Changing an antibody Fv against an Enterococcus glyoxalase-family protein

The target is a glyoxalase/fosfomycin resistance/dioxygenase domain-containing protein from Enterococcus, possibly a single domain of it. The binder is an antibody Fv, numbered sequentially along each chain, and its residues are marked VH or VL. All structures and outcomes here are computed at a predicted interface, and none is measured.

Target sequence: MYQQLTANLMVDSIEETLVFYQEKLSFSLVASVPNDEGYLQFAIVEKDGLHLMFQERRNLIKEYPMLETSATKPGITLFIKVTDFDQLYQSLKSNVTLAADLHETFYGTKEFAILDNSGYVLTFAES

Starting design: VH: QVQLQQPGADLVRPGVSVKLSCKASGYTFTEYFMNWVKQRPGQGLEWIGMINPSDGKARLSQKFKDKATLTVDKSSSTAYMQLSSPTSEDSAVYYCARYDVAYRILDYWGQGTLVTVSA VL: DIVLTQSPASLTVSLGQRATISCRASKSLKRLKYNQMEWYQQKPGQPPKLLIYRASTLQSGIPARFSGSGSRTDFTLTINPVEADDVATYYCQQTVKLPYTFGGGTKLEIK

Modelled complex:
């Protein structure tokens, strides 16, 4: 039985990614693993029970060499259903780069999308 | 409001280990590392090490590897530093300081504990 | 270990004038886009207080008369204008590489 799915995002700097997710999206740091030089190689963040993982690019490639790349190139997007949608949109719209501005789907639900500090697209949708 | 509470003073006999405490409040204890810093009277600041409360793993400067042991008690949000085999060279103020892992800074400091090792 | 050398060891300035404190690192403090270097103020009987991080970013609640500049190995804390409340010892710190290290301190006095 599968119990939980959590995305592990390749990033160039976990420290800079934590600044973005903590300050712009109100995530909290749950765990972090520094390398021998004291820079983070892995971190877990949480908000409202939802978890995301970040892994530093060179460390991730060392673990999974098939992911070899000279630069982080986001190949997934994240879709996040939220309550208090209007409040979230107003708090974010002028504080982050929008990937897609506020719009309504043909089902009548509202969405918008942002870019995080690494170029990952996060879509927020009205529940 | 973030607070790091340390006892003001501790008088220690030579050779008798001492355990210093730092009680954190006003933030999620496991989200930040705890650092320890030494300052001898009239002298500068010296980094001892840091501990990650989420997994209990510590990093110490080489100078302090045989002198200091860092631990945490997550249930009480308290960090500890034990000084083994104190000598007069260990007489100092010992600060705990909260370490923001994203900015890599010591943003909040305790008031320090003055350790005096009697000659 | 990265050695931070502060100069001068002490300085005396008049109220309203500029104070300049230097910190020189034995190795570059730059990683990626940031210089990982901090300035602290310490008054007698008190813990250090963070003034500036990443070499030039002012900590919340610190007056704008404090500023930091420099890159890689050479850094400067500037206090302009100096006020009576600024009598303290100032320390630089690097947090680019373990073990983290502090400068020797600069004592500021007002004549």
């Amino acid at each position: 039985m599968y119990q939980q799915l959590t995305a592990n995002l390749m990033v160039d700097s976990i420290e800079e990614t934590l600044v973005f997710y903590q300050e712009k999206l109100s995530f909290s740091l749950v765990a972090s693993v520094p390398n021998d030089e004291g820079y983070l190689q892995f971190a877990i963040v949480e908000k409202d029970g939802l978890h995301l993982m970040f892994q530093e690019r060179r460390n991730l490639i060392k673990e999974y060499p098939m992911l070899e790349t000279s630069a982080t190139k986001p190949g997934i997007t994240l879709f996040i259903k939220v309550t208090d949608f209007d409040q979230l949109y107003q708090s974010l719209k002028s504080n982050v780069t929008l990937a897609a501005d506020l719009h309504e789907t043909f089902y009548g639900t509202k969405e918008f999308a942002i870019l995080d500090n690494s170029g990952y697209v996060l879509t927020f949708a009205e529940s | 409001q973030v607070q790091l509470q340390q006892p003001g003073a501790d008088l220690v006999r030579p050779g008798v280990s001492v355990k210093l405490s730092c009680k954190a409040s006003g933030y999620t204890f496991t989200e930040y590392f705890m650092n320890w810093v030494k300052q001898r009277p009239g002298q500068g600041l010296e980094w001892i090490g840091m501990i990650n409360p989420s997994d209990g793993k510590a990093r110490l400067s080489q100078k302090f590897k045989d002198k200091a042991t860092l631990t945490v008690d997550k249930s009480s949000s308290t960090a500890y530093m034990q000084l083994s085999s104190p000598t007069s060279e260990d007489s100092a103020v010992y600060y705990c300081a909260r370490y923001d892992v994203a900015y890599r800074i010591l943003d909040y400091w305790g008031q320090g504990t003055l350790v005096t090792v009697s000659a | 270990d990265i050695v931070l050398t502060q100069s001068p060891a002490s300085l005396t300035v008049s109220l309203g004038q500029r104070a300049t404190i230097s910190c020189r690192a034995s190795k570059s403090l730059k990683r990626l886009k940031y210089n990982q270097m901090e300035w602290y103020q310490q008054k007698p009987g008190q813990p250090p207080k963070l003034l500036i991080y990443r070499a030039s970013t002012l900590q919340s609640g610190i007056p704008a008369r404090f500023s930091g500049s420099g890159s890689r190995t050479d850094f400067t804390l500037t206090i302009n204008p100096v006020e009576a409340d600024d009598v303290a010892t100032y320390y630089c710190q690097q947090t680019v590489k373990l073990p983290y290290t502090f400068g020797g301190g600069t004592k500021l006095e007002i004549k």

The site covers a largely acidic helical face (target E15, E16, L18, V19, Q22 and E23), a strand and the residues just beyond it (S28 to P34), and loop residues D12, S13 and N35 to L40. The starting design is the current lead until a variant beats it.

Trial 1 combines VH R104I and VL R31M. In CDR-H3, VH R104 forms a salt bridge with target E15, hydrogen bonds to the G38 backbone and lies against Y39, which VL R31 in CDR-L1 also touches. Scored against the target, the variant shows a large loss in predicted affinity. No reliable pose emerges. Removing two positive charges at an acidic surface is a likely cause, though the changes cannot be judged separately.

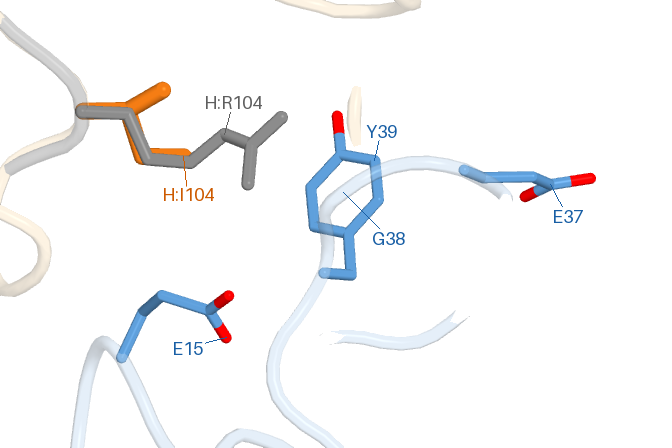
VH R104I overlaid on the earlier design's pose near target E15, G38 and Y39, with the old side chain gray, the new one orange and target residues blue. Here and below, any dashes link polar atoms that lie close in one sampled model; the discussion ignores those that don't recur across predictions.

Trial 2 makes VH A102F in CDR-H3, where the alanine rests against target L18. The predicted interaction suffers greatly. The complex cannot be placed with confidence, which suggests that a phenyl ring does not fit where a methyl group meets the helix.

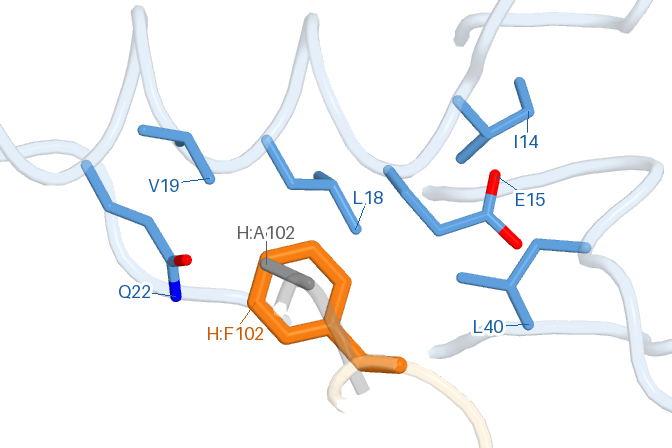
VH A102F with target E15, L18, V19 and Q22.

Trial 3 pairs VH Y103F with VL R31K. The CDR-H3 tyrosine lies against target V19 and E23 and hydrogen bonds to E23, while the arginine contacts Y39. With the current lead as the baseline, the pair sharply lowers predicted affinity. The binding geometry is uncertain. Losing the hydroxyl, losing the flat guanidinium group, or both could be responsible.

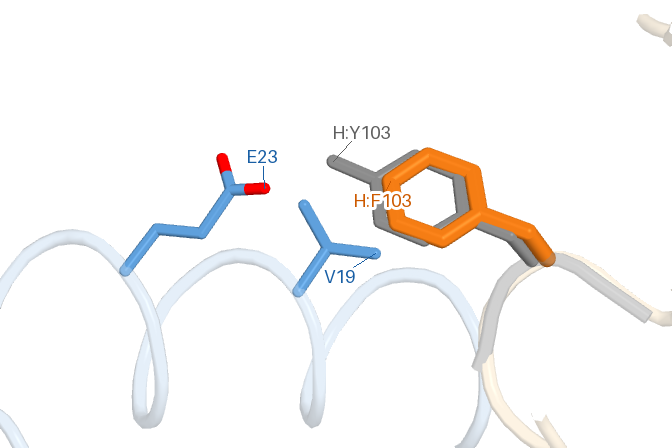
VH Y103F with target V19 and E23.

Trial 4 makes VH F33L in CDR-H1, replacing a ring that sits against target P34. The variant shows a loss in computed affinity. Leucine finds no consistent contact, and three hydrogen bonds disappear: VH E31 to target Q22, VH N52 to the S32 backbone and VH R59 to the P34 backbone. Aromatic rings stack well on proline, and this one probably steadies the surrounding contacts too.

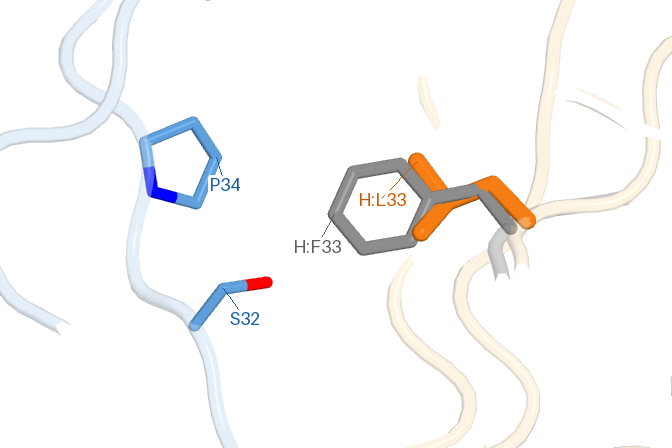
VH F33L with target S32 and P34.

Trial 5 takes VH Y103F alone, at the tyrosine that touches target V19 and hydrogen bonds to E23. The modelled interaction suffers. Phenylalanine keeps V19 but loses E23, so the hydroxyl appears to matter. The loss is milder than in trial 3, implying that VL R31K adds a cost of its own in that pair.

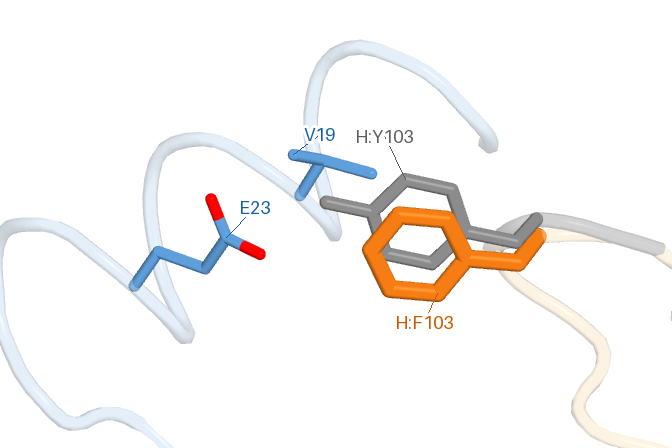
VH Y103F with target V19 and E23.

Trial 6 makes VH S54V in CDR-H2, where serine only grazes target V30, A31 and S32. Relative to the current lead, the change raises predicted affinity. Valine settles against A31, and its branched, nonpolar side chain probably covers this small hydrophobic patch better than serine does. The variant becomes the current lead.

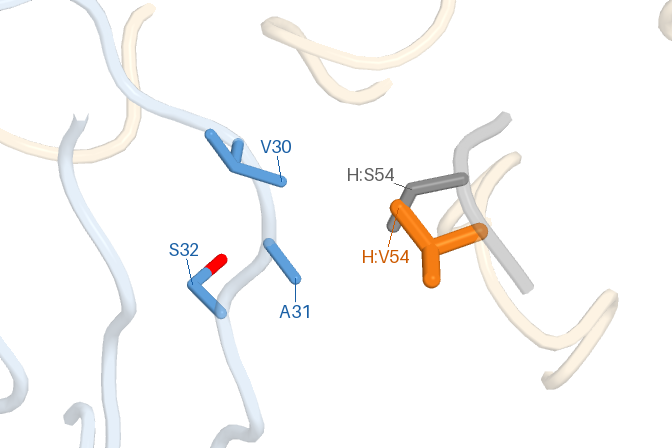
VH S54V with target V30, A31 and S32.

Trial 7 makes VH E31F in CDR-H1. In the current lead, the glutamate lies against target L29. Scoring gives a large loss in predicted affinity. No dependable pose is found. Although the neighbor is a leucine, a rigid ring may be too bulky here, and it cannot hydrogen bond to the strand's edge.

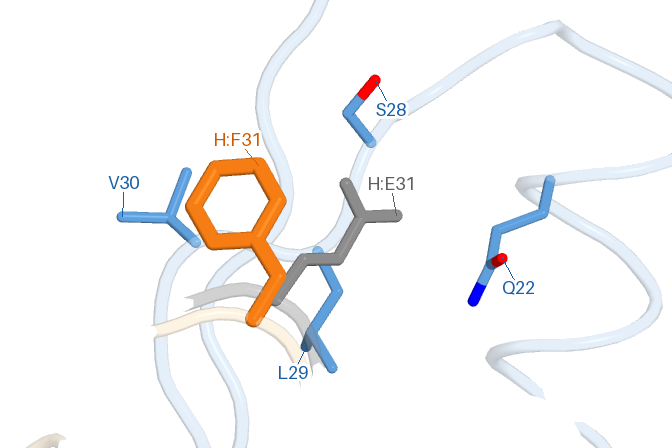
VH E31F with target Q22, S28, L29 and V30.

Trial 8 combines VH E31Q with VH V101T in CDR-H3. The glutamate touches target L29 and the valine touches L40. The predicted interaction suffers badly. Both contacts persist, and glutamine also hydrogen bonds to the L29 backbone, so the contacts do not explain the result. Placing a hydroxyl against L40 or removing the glutamate's charge may be costly, but neither is tested alone.

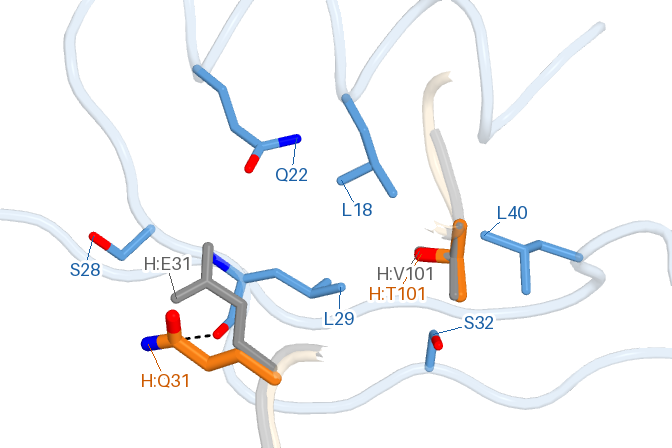
VH V101T and VH E31Q with target Q22, S28, L29 and L40.

Trial 9 makes VL R31N, at the arginine beside target Y39. Against the current lead, this lowers computed affinity. Asparagine still touches Y39, so no lost contact accounts for the drop. Arginine's reach and broad, charged tip may suit the ring better, which would also fit the apparent cost of lysine in trial 3.

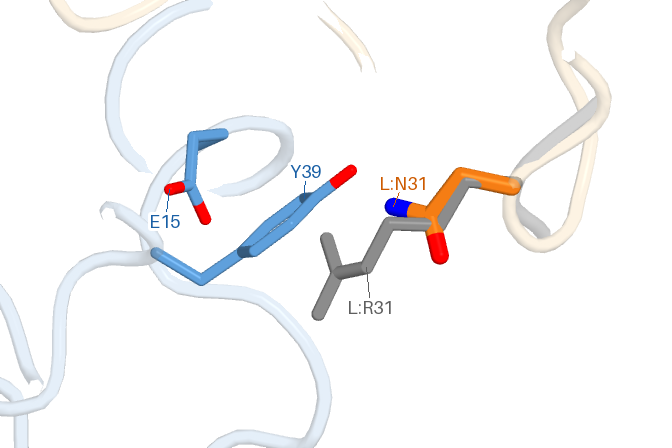
VL R31N with target E15 and Y39.

Trial 10 makes VH A102R, at the alanine facing target L18. The variant shows a loss in predicted affinity. Arginine reaches both L18 and V19, but VH R104 no longer lies snugly against E15. A flexible side chain can apparently be accommodated, though at its neighbor's expense.

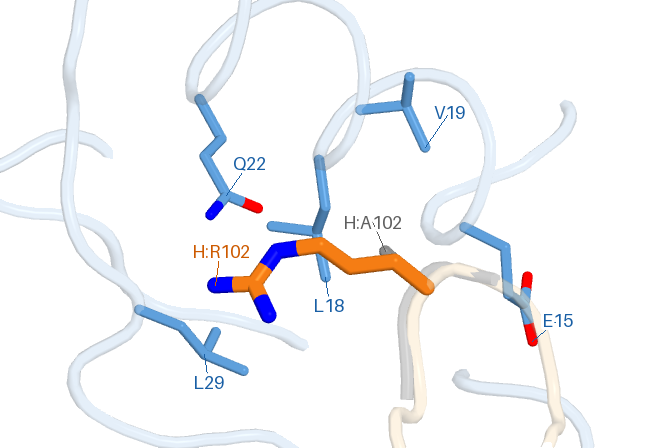
VH A102R with target E15, L18, V19 and Q22.

Trial 11 makes VH A102Y, again replacing the methyl group against target L18. The modelled interaction suffers severely. As with phenylalanine, the pose is unreliable. Every larger residue tried here does worse, and the rigid rings do worst, which points to a shortage of room.

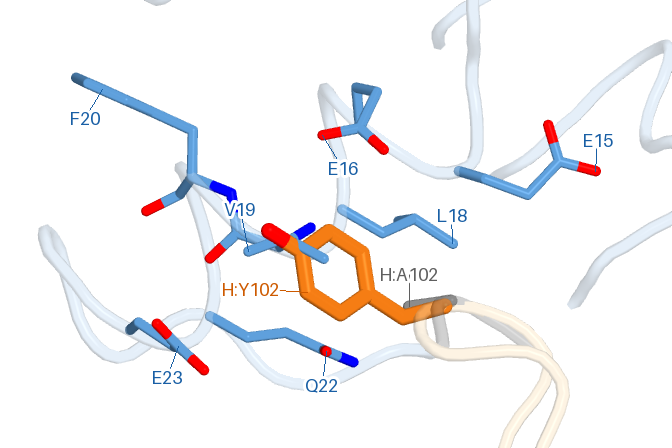
VH A102Y overlaid on the earlier design's pose near target E15, L18, V19 and Q22.

Trial 12 makes VH V54Y, where valine contacts target A31. The change keeps predicted affinity at about the baseline. Tyrosine also rests on A31, suggesting that this position rewards nonpolar contact and has room for extra bulk without profiting from it. Valine stays.

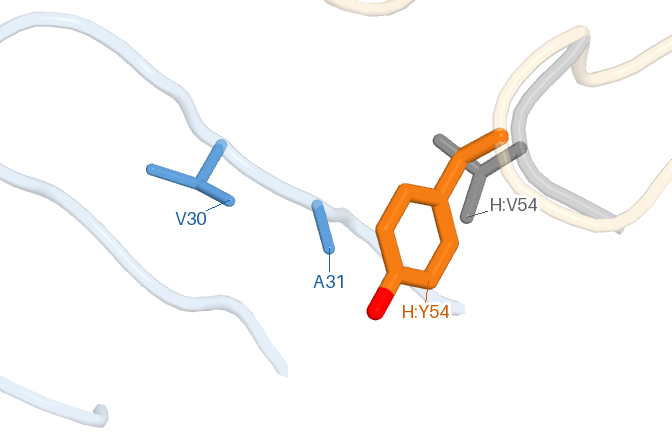
VH V54Y with target V30 and A31.

Trial 13 pairs VL L32K and VL Y34H in CDR-L1. The leucine only brushes target S13, and the tyrosine lies against E16. Scored against the target, the variant shows a gain in predicted affinity. Lysine makes fuller contact with S13, and histidine hydrogen bonds to E16. Added positive charge and a short hydrogen bond donor both plausibly suit this acidic region, but neither change can take the credit alone. Both join the current lead.

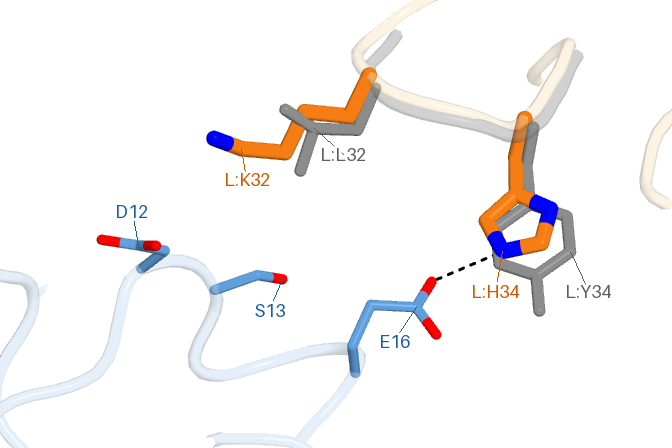
VL L32K and VL Y34H with target D12, S13 and E16.

Trial 14 makes VL V96H in CDR-L3, where valine hydrogen bonds to target Y39 through its own backbone. The predicted interaction benefits. Histidine keeps that bond, adds another through its side chain and lies against Y39. Nearby, VL K97 gains close contact and a salt bridge with target E37, and VL L98 gains a backbone-to-backbone hydrogen bond with E37. Meanwhile, target E16 loses its hydrogen bond to VL H34 and a salt bridge to VL R54. The closer hold on the target loop seems to outweigh these losses, and the change is kept.

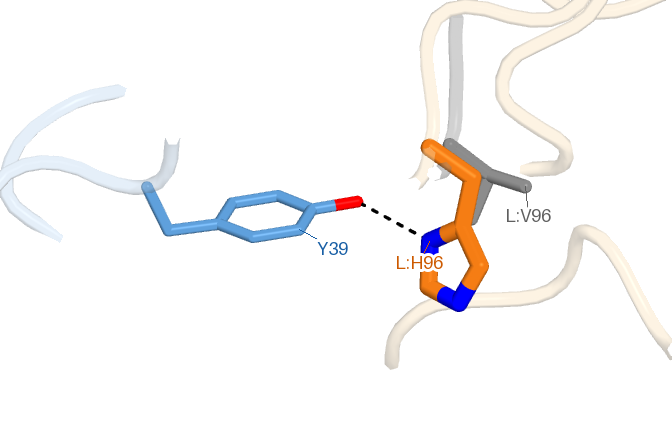
VL V96H with target Y39.

The best design overall carries VH S54V with VL L32K, Y34H and V96H. Its predicted affinity is far above that of the starting design, and its interface is modelled with confidence.

Final design: VH: QVQLQQPGADLVRPGVSVKLSCKASGYTFTEYFMNWVKQRPGQGLEWIGMINPVDGKARLSQKFKDKATLTVDKSSSTAYMQLSSPTSEDSAVYYCARYDVAYRILDYWGQGTLVTVSA VL: DIVLTQSPASLTVSLGQRATISCRASKSLKRKKHNQMEWYQQKPGQPPKLLIYRASTLQSGIPARFSGSGSRTDFTLTINPVEADDVATYYCQQTHKLPYTFGGGTKLEIK

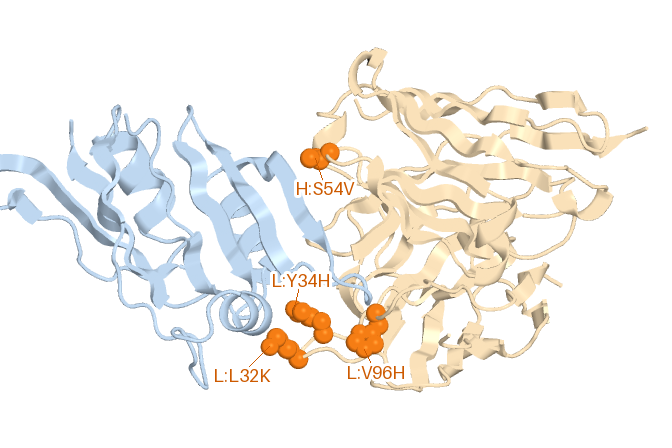
The whole final complex, with the target pale blue, the binder pale orange and side chains that differ from the start shown as orange spheres.

The predictions favor a binder that holds the helix with a close-fitting CDR-H3: small VH A102 against target L18, VH Y103 with its hydroxyl on E23, and VH R104 paired with E15. VH V101 covers L40, although its evidence, like that for VH R104, comes only from a paired change. Along the strand, they favor aromatic VH F33 on P34, valine or tyrosine at VH 54 on A31, and VH E31 retained beside L29, with VH N52 and R59 bonding to the target backbone.

At the target loop, the predictions favor VL R31 and H96 around Y39, supported by VL K97 and L98 at E37. VL K32 and H34 are favored as a pair, though neither keeps a steady contact in the final model. The predictions argue against bulk at VH 102, phenylalanine at VH 31 or 103, leucine at VH 33 and replacing the arginines beside Y39. The computed gains come from positions where the original side chain makes only light or backbone contact, or from a pair that includes one.